Biochemist: Which surface of the target does the binder cover? The target is a DUF2203 domain-containing protein from Planctomycetota.

Target sequence: MGSEKDASDSQSAEKQFTVDSANKTLPLVRAIVRDIVELYRDVSERKSRLEGLRKRRGKSSQSQDDPYREEVEQIQQDLDKDVAKLQGFVDELNDIGIELKDPAVGLVDFPTQMDGKTAFLCWQLGETEVQFWHTVEAGYANKEPLTTRPTDHAV

Starting 94-residue minibinder: MSFAERYNLVMDKMREIFEAAGLMDDFREFEKHSPHLYRSVMEARRAGNPEARRLYEDDFLAYAINVLHMSLENPDPEDIEEIERIMAADREDQ

Structure prediction before any mutation:
Amino acid sequence: MGSEKDASDSQSAEKQFTVDSANKTLPLVRAIVRDIVELYRDVSERKSRLEGLRKRRGKSSQSQDDPYREEVEQIQQDLDKDVAKLQGFVDELNDIGIELKDPAVGLVDFPTQMDGKTAFLCWQLGETEVQFWHTVEAGYANKEPLTTRPTDHAV
Amino acid sequence: MSFAERYNLVMDKMREIFEAAGLMDDFREFEKHSPHLYRSVMEARRAGNPEARRLYEDDFLAYAINVLHMSLENPDPEDIEEIERIMAADREDQ
């Protein structure tokens, strides 16, 4: 059953990118990633403020009639909605085959093939085009410029 | 051609047009608003509502063309035709 599953070499169109096809997605990707970075920063700041509020209030305000308890609950509810919205943006990237790697800086990976092996083209918010790649094993920290390898023409 | 692909082609064409005209601030304003229209189309698609999807695709097209007319003194008719052709390409039917 399923003799060789090393690489998909038949039909099933999957989300594999060339440099050219990845660059063609950047108008949409840039917009989504900009929204992610902005909302992630805002959510992170509000989480920090809420944590501080709970530490101070949890020790001195444990009455169930505390009006600040209702305010904290409302802030938490608003925060939960924005966390769900953030996940929605991530789902938009996944719908087009792109993986979010770092929401703080807006880093994404495009699955690709390099010399017949699985790899990733990577792009970060602020970059004009896709300029780097890395293997699964090396990861983003050891990314290489595309200019140090032959141009990926398709295949 | 998927709507995401058509969207990206229109965005690239709009960028080309505004860059050549020296009006990149106008393009950035267009780029800031257009994702909302993209999301409306995708929400209609996920809801299985092809009439709403078509309406929102038409709204995106109209928005792009209206922006050209608002920002440029004489938009090139061939640019408008190309944008219209992109949006018509391989459109999903029911």

Structural biologist: A helical face where the target's nonpolar P27, L28 and A31 lie between basic K24 and R30 and acidic D35, E92 and D95. Binder helices 1 and 2 cover it. These structures and binding effects, however plausible, are computed rather than measured.

Biochemist: Call the best design so far the reference. Round 1 changes binder helix 2: E to Y at position 31, which salt-bridges target R30, and P to Y at position 35, which touches target A31. Can this out-bind the reference?

Structural biologist: No, it roughly ties in the prediction and isn't kept. Y31 reaches target P27, and Y35 target L28, A31, I32 and D35. Lost salt bridges to target R30 and D35 may offset that.

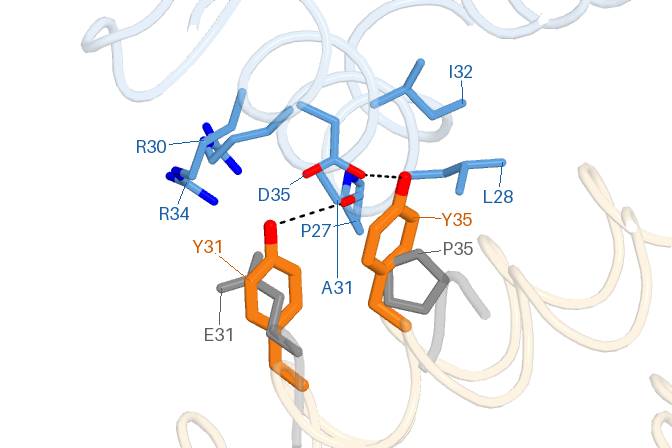
E to Y at position 31 and P to Y at position 35, with old side chains gray, new ones orange, and target residues, including P27 and D35, blue. Each close-up shows one of several predicted models, with close polar atoms joined by dashes; only those that persist from model to model count as bonds in the text.

Biochemist: In helix 1, take Y to V at position 7, against target L28, and D to L at position 12, grazing target K24 and P27. Is predicted binding weaker or stronger?

Structural biologist: Weaker, most likely. V7 still meets target L28 and L12 meets P27, but the binder shifts. Losing aromatic bulk may matter, though neither substitution is isolated.

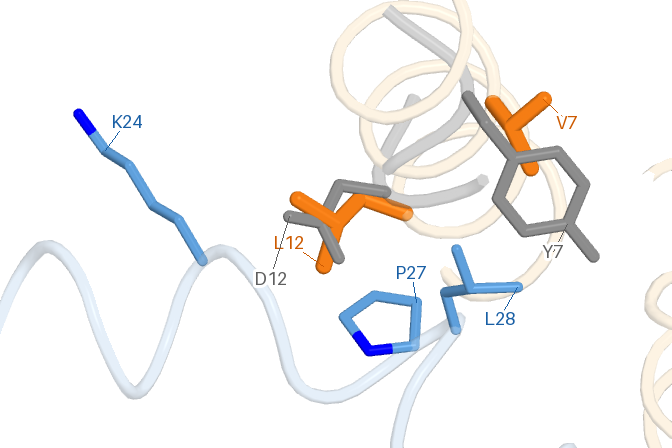
Y to V at position 7 and D to L at position 12, with target K24, P27 and L28.

Biochemist: Back beside target R30 and A31, are E to V at position 31 and P to V at position 35 expected to enhance or reduce affinity?

Structural biologist: Expected to reduce it sharply. No reliable binding arrangement emerges, so contacts can't explain why.

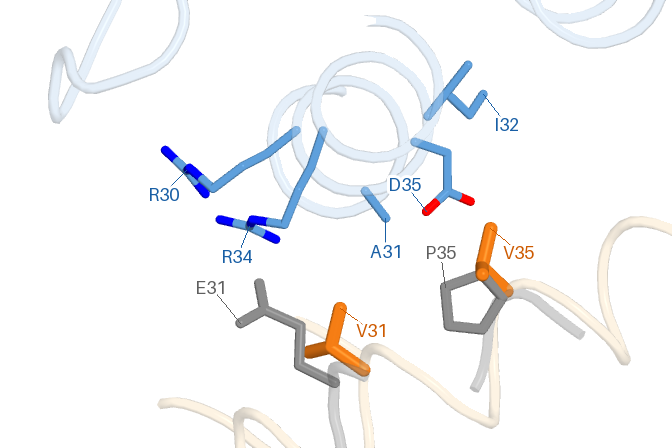
E to V at position 31 and P to V at position 35, with target R30, A31 and D35.

Biochemist: Round 4 makes N to H at position 8 and Y to L at position 38. N8 touches target K24, T25 and P27 and hydrogen-bonds L28's backbone; Y38 leans on that leucine. Does binding improve?

Structural biologist: No, predicted binding falls steeply, and the binder's placement is uncertain. Disturbing two partners of target L28 may be responsible.

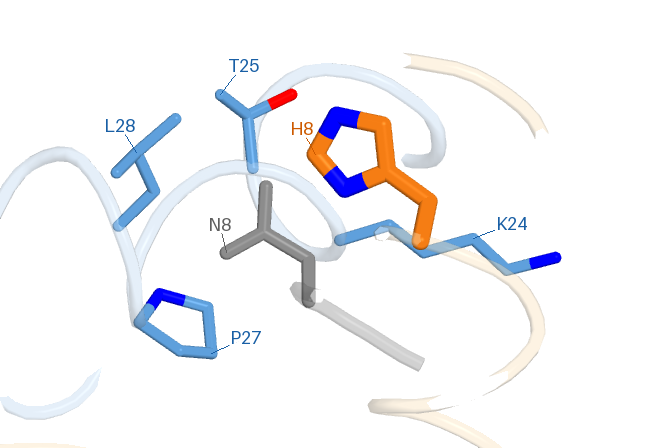
N to H at position 8, with target K24, T25, P27 and L28.

Biochemist: Would D to E at position 12, near target K24, with E to D at position 31, paired with target R30, make a stronger or weaker candidate?

Structural biologist: Much weaker, the prediction suggests, with no convincing complex. Both charges are preserved, so side-chain length may matter.

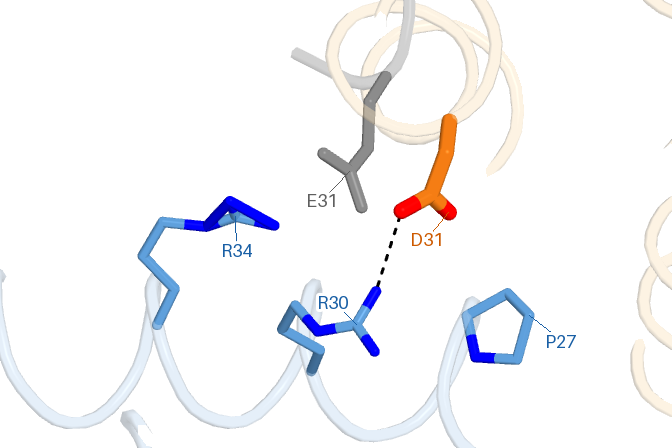
E to D at position 31, with target P27, R30 and R34.

Biochemist: Round 6 makes V to A at position 41 in helix 2 and E to T at position 92 in a binder loop. Neither original residue steadily touches the target. Can this beat the reference?

Structural biologist: Yes, it is predicted to, and it becomes the reference. Neither new residue makes steady contact, so the cause is unclear. The binder shifts: E31 meets target P27, P35 and R39 meet target L28, and N8 loses its hold.

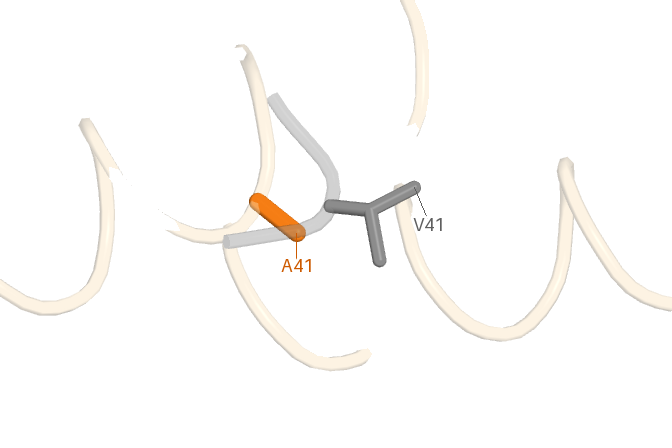
V to A at position 41, with no target residue near enough to draw.

Biochemist: From there, take E to R at position 31 and P to M at position 35, now against target P27 and L28. Weaker or stronger?

Structural biologist: Far weaker, as modelled, with no dependable placement. Arginine may sit poorly near the target's basic residues, but methionine could contribute too.

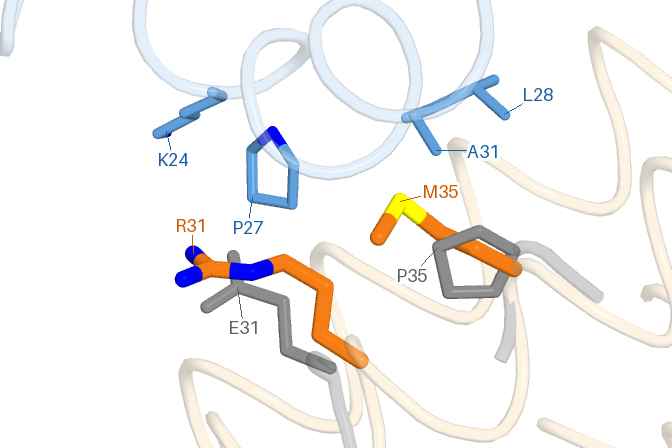
E to R at position 31 and P to M at position 35, overlaid on the earlier pose, with target P27 and L28.

Biochemist: Is E to D at position 31, on target P27, plus Y to L at position 38, on target L28, affinity-enhancing or affinity-reducing?

Structural biologist: Expected to be strongly reducing. The complex is too uncertain to read, though both smaller side chains might fall short of their partners.

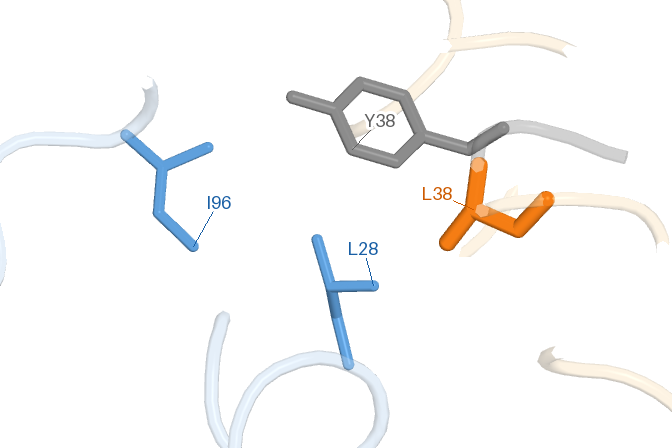
Y to L at position 38, with target L28 and I96.

Biochemist: Round 9 pairs R to H at position 15, in helix 1 against like-charged target K24, with E to D at position 31, on target P27. Does that enhance binding?

Structural biologist: No, computed binding drops greatly. H15 has no steady partner, and D31 salt-bridges target R34. The binder shifts, taking P35 and R39 off target L28, which probably outweighs the new bridge.

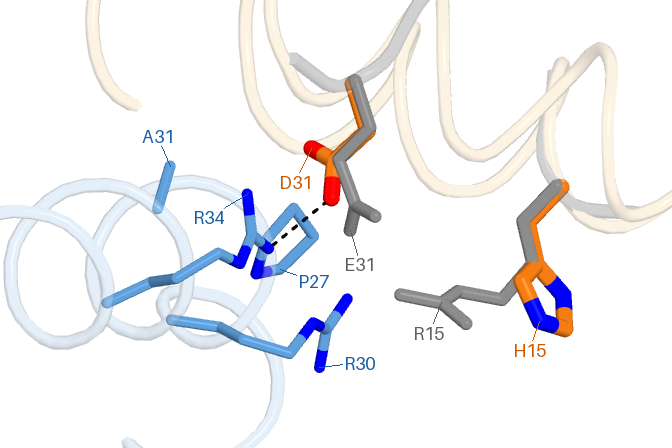
R to H at position 15 and E to D at position 31, with the old binder overlaid on the new pose near target P27 and R34.

Biochemist: Consider N to F at position 8, currently without a steady partner, and M to K at position 42, in helix 2 against target D95. A stronger or weaker candidate?

Structural biologist: Far stronger, by prediction, and both carry forward in the new reference. F8 nestles against target T25, L28 and I96, plausibly burying nonpolar surface. K42 touches target E92 and salt-bridges D95. This round alone can't divide the credit.

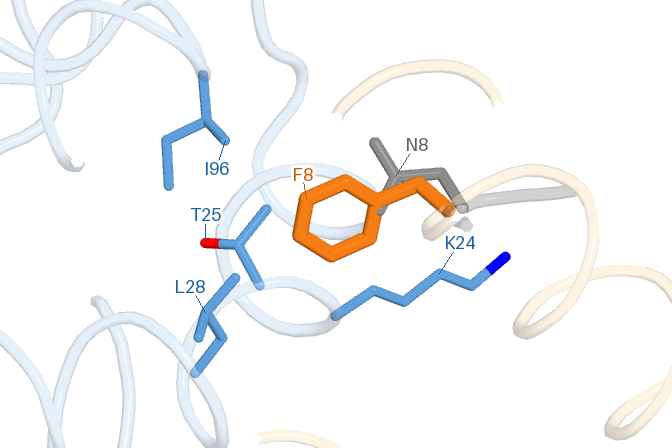
N to F at position 8, with target K24, T25, L28 and I96.

Biochemist: Round 11 makes D to Y at position 12, grazing target K24, and R to V at position 39. R39 lies along target L28, A31 and I32, hydrogen-bonds A31's backbone and salt-bridges D35 and E92. Can this out-bind the reference?

Structural biologist: No, it is predicted to fall far short, with no trustworthy pose. Valine lacks arginine's reach and charge, the likelier explanation.

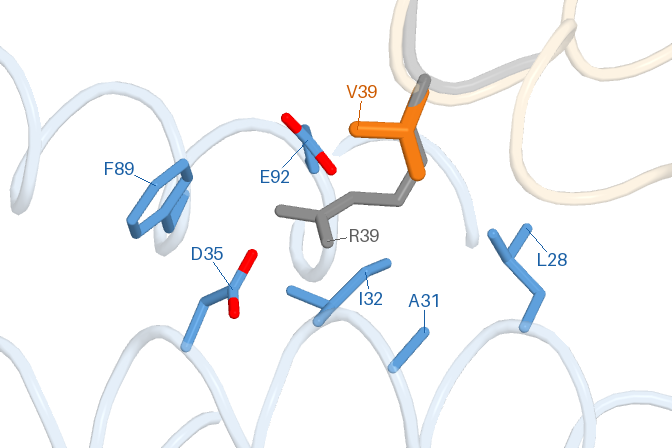
R to V at position 39, overlaid on the earlier pose, with target L28, D35 and E92.

Biochemist: What about R to E at position 15, beside target K24, with R to Q at position 39, which bridges target D35 and E92? Weaker or stronger?

Structural biologist: Much weaker, in the prediction. The binder sits differently, and neither new residue holds a contact. Neutral glutamine can't form those salt bridges, which may unseat it.

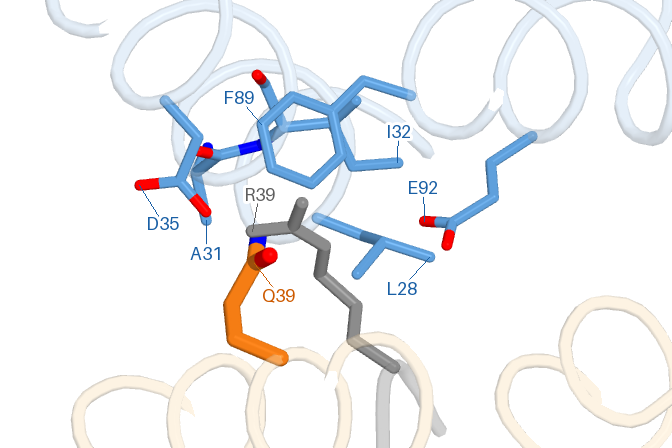
R to Q at position 39, with target L28, D35 and E92.

Biochemist: Round 13 reverts A to V at position 41, which has no steady contact, and K to M at position 42, against target E92 and D95. Enhancing or reducing?

Structural biologist: Expected to be neither, so the reference stays. M42 touches target E92, while binder R45 takes over the bridge to D95. That points to F8 as the main source of round 10's gain.

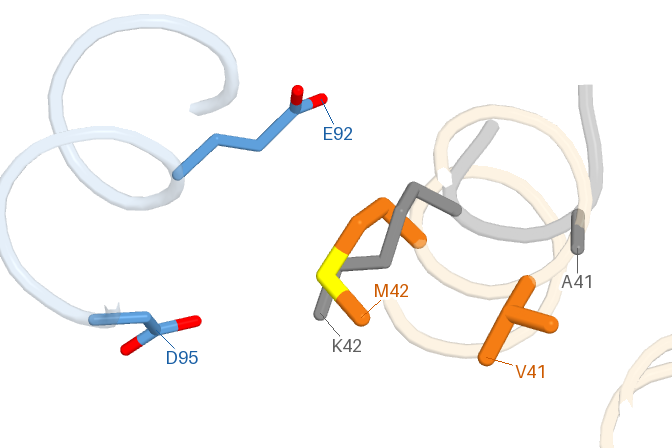
A to V at position 41 and K to M at position 42, with target E92 and D95.

Biochemist: Now pair K to M at position 42, on those same acids, with D to P at position 90, a loop residue without steady contact. Does binding improve?

Structural biologist: No, modelled binding is essentially unaltered, and neither is kept. M42 again meets target E92, and binder R45 apparently compensates at D95. P90 has no lasting partner.

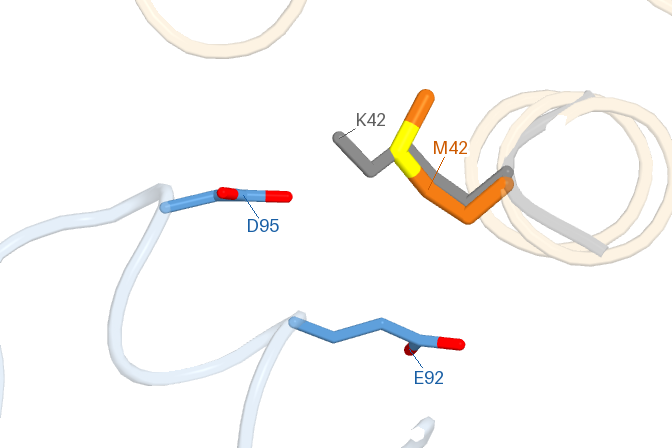
K to M at position 42, with target E92 and D95.

Biochemist: Would Y to E at position 7, on target L28, and E to R at position 31, on target P27, give a stronger or weaker candidate?

Structural biologist: Far weaker, it seems from the prediction, with no credible docking. A charge against leucine is plausibly costly, but R31 also appears in round 7's loss.

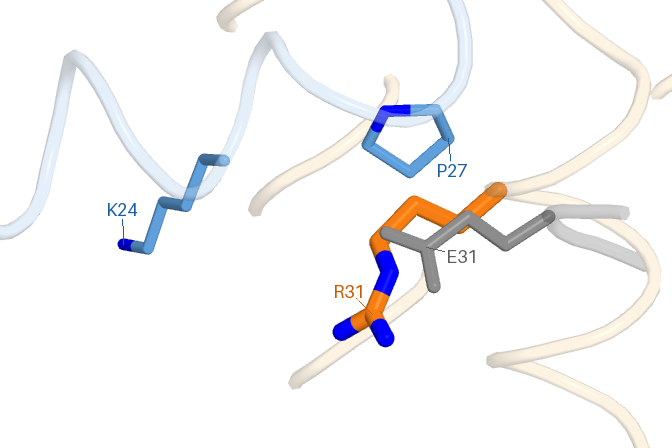
E to R at position 31, overlaid on the earlier pose, with target K24 and P27.

Biochemist: Round 16 makes Y to F at position 38, on target L28, and R to Y at position 46, which hydrogen-bonds target G88's backbone and salt-bridges E92. Can it beat the reference?

Structural biologist: No, its predicted binding falls short. F38 touches target L28 and I96; Y46 touches target D91 and hydrogen-bonds D95. Losing the salt bridge may hurt, as may binder Y7, F8 and K42 leaving target L28, I96 and E92, respectively.

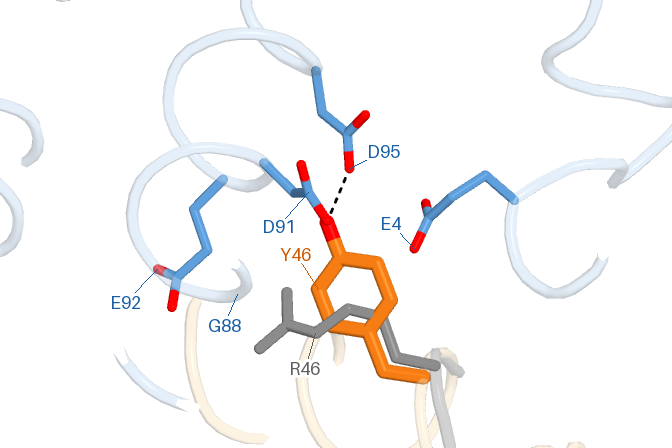
R to Y at position 46, with the old binder overlaid on the new pose near target G88, D91, E92 and D95.

Biochemist: Take Y to W at position 38, on target L28, and K to D at position 42, salt-bridged to target D95. Weaker or stronger?

Structural biologist: Weaker, most likely, as computed. W38 makes no steady contact, and D42 faces target E92 and D95. Lost packing and charge repulsion could both contribute, even though binder R45 bridges to D95.

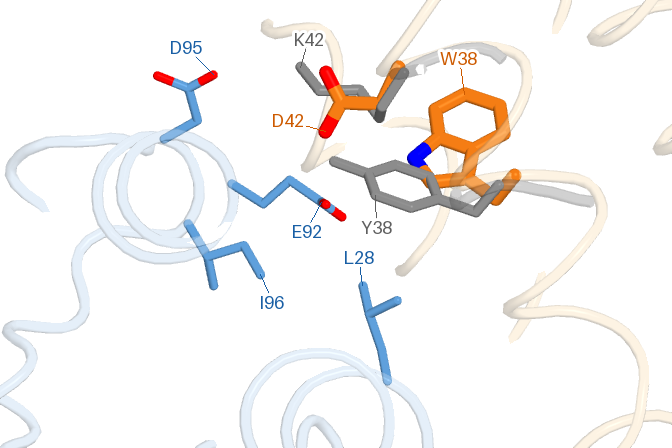
Y to W at position 38 and K to D at position 42, with target L28, E92 and D95.

Biochemist: Which design comes out best?

Structural biologist: Round 10's, predicted to bind far better than the start. It carries N to F at position 8, V to A at position 41, M to K at position 42 and E to T at position 92.

Final sequence: MSFAERYFLVMDKMREIFEAAGLMDDFREFEKHSPHLYRSAKEARRAGNPEARRLYEDDFLAYAINVLHMSLENPDPEDIEEIERIMAADRTDQ

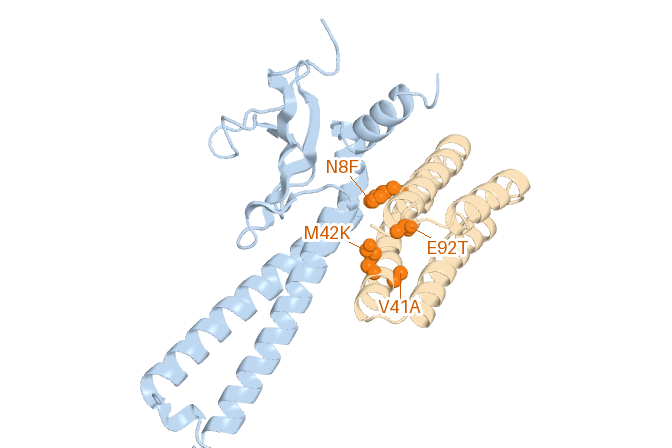
The final complex, with the target pale blue, the binder pale orange and side chains differing from the start as orange spheres.

Biochemist: So what does this target want from a binder?

Structural biologist: The predictions favor nonpolar packing around target L28: phenylalanine at binder position 8, supported by Y7, P35 and Y38, with E31 against target P27. They also favor long, positive side chains facing the target's acids, especially R39 and probably R46, while position 42 accepts lysine or methionine. They disfavor variants that remove R39, shorten E31, replace Y7, R15 or Y38, or put an acid at 42. Since substitutions come in pairs, these individual preferences remain inferences.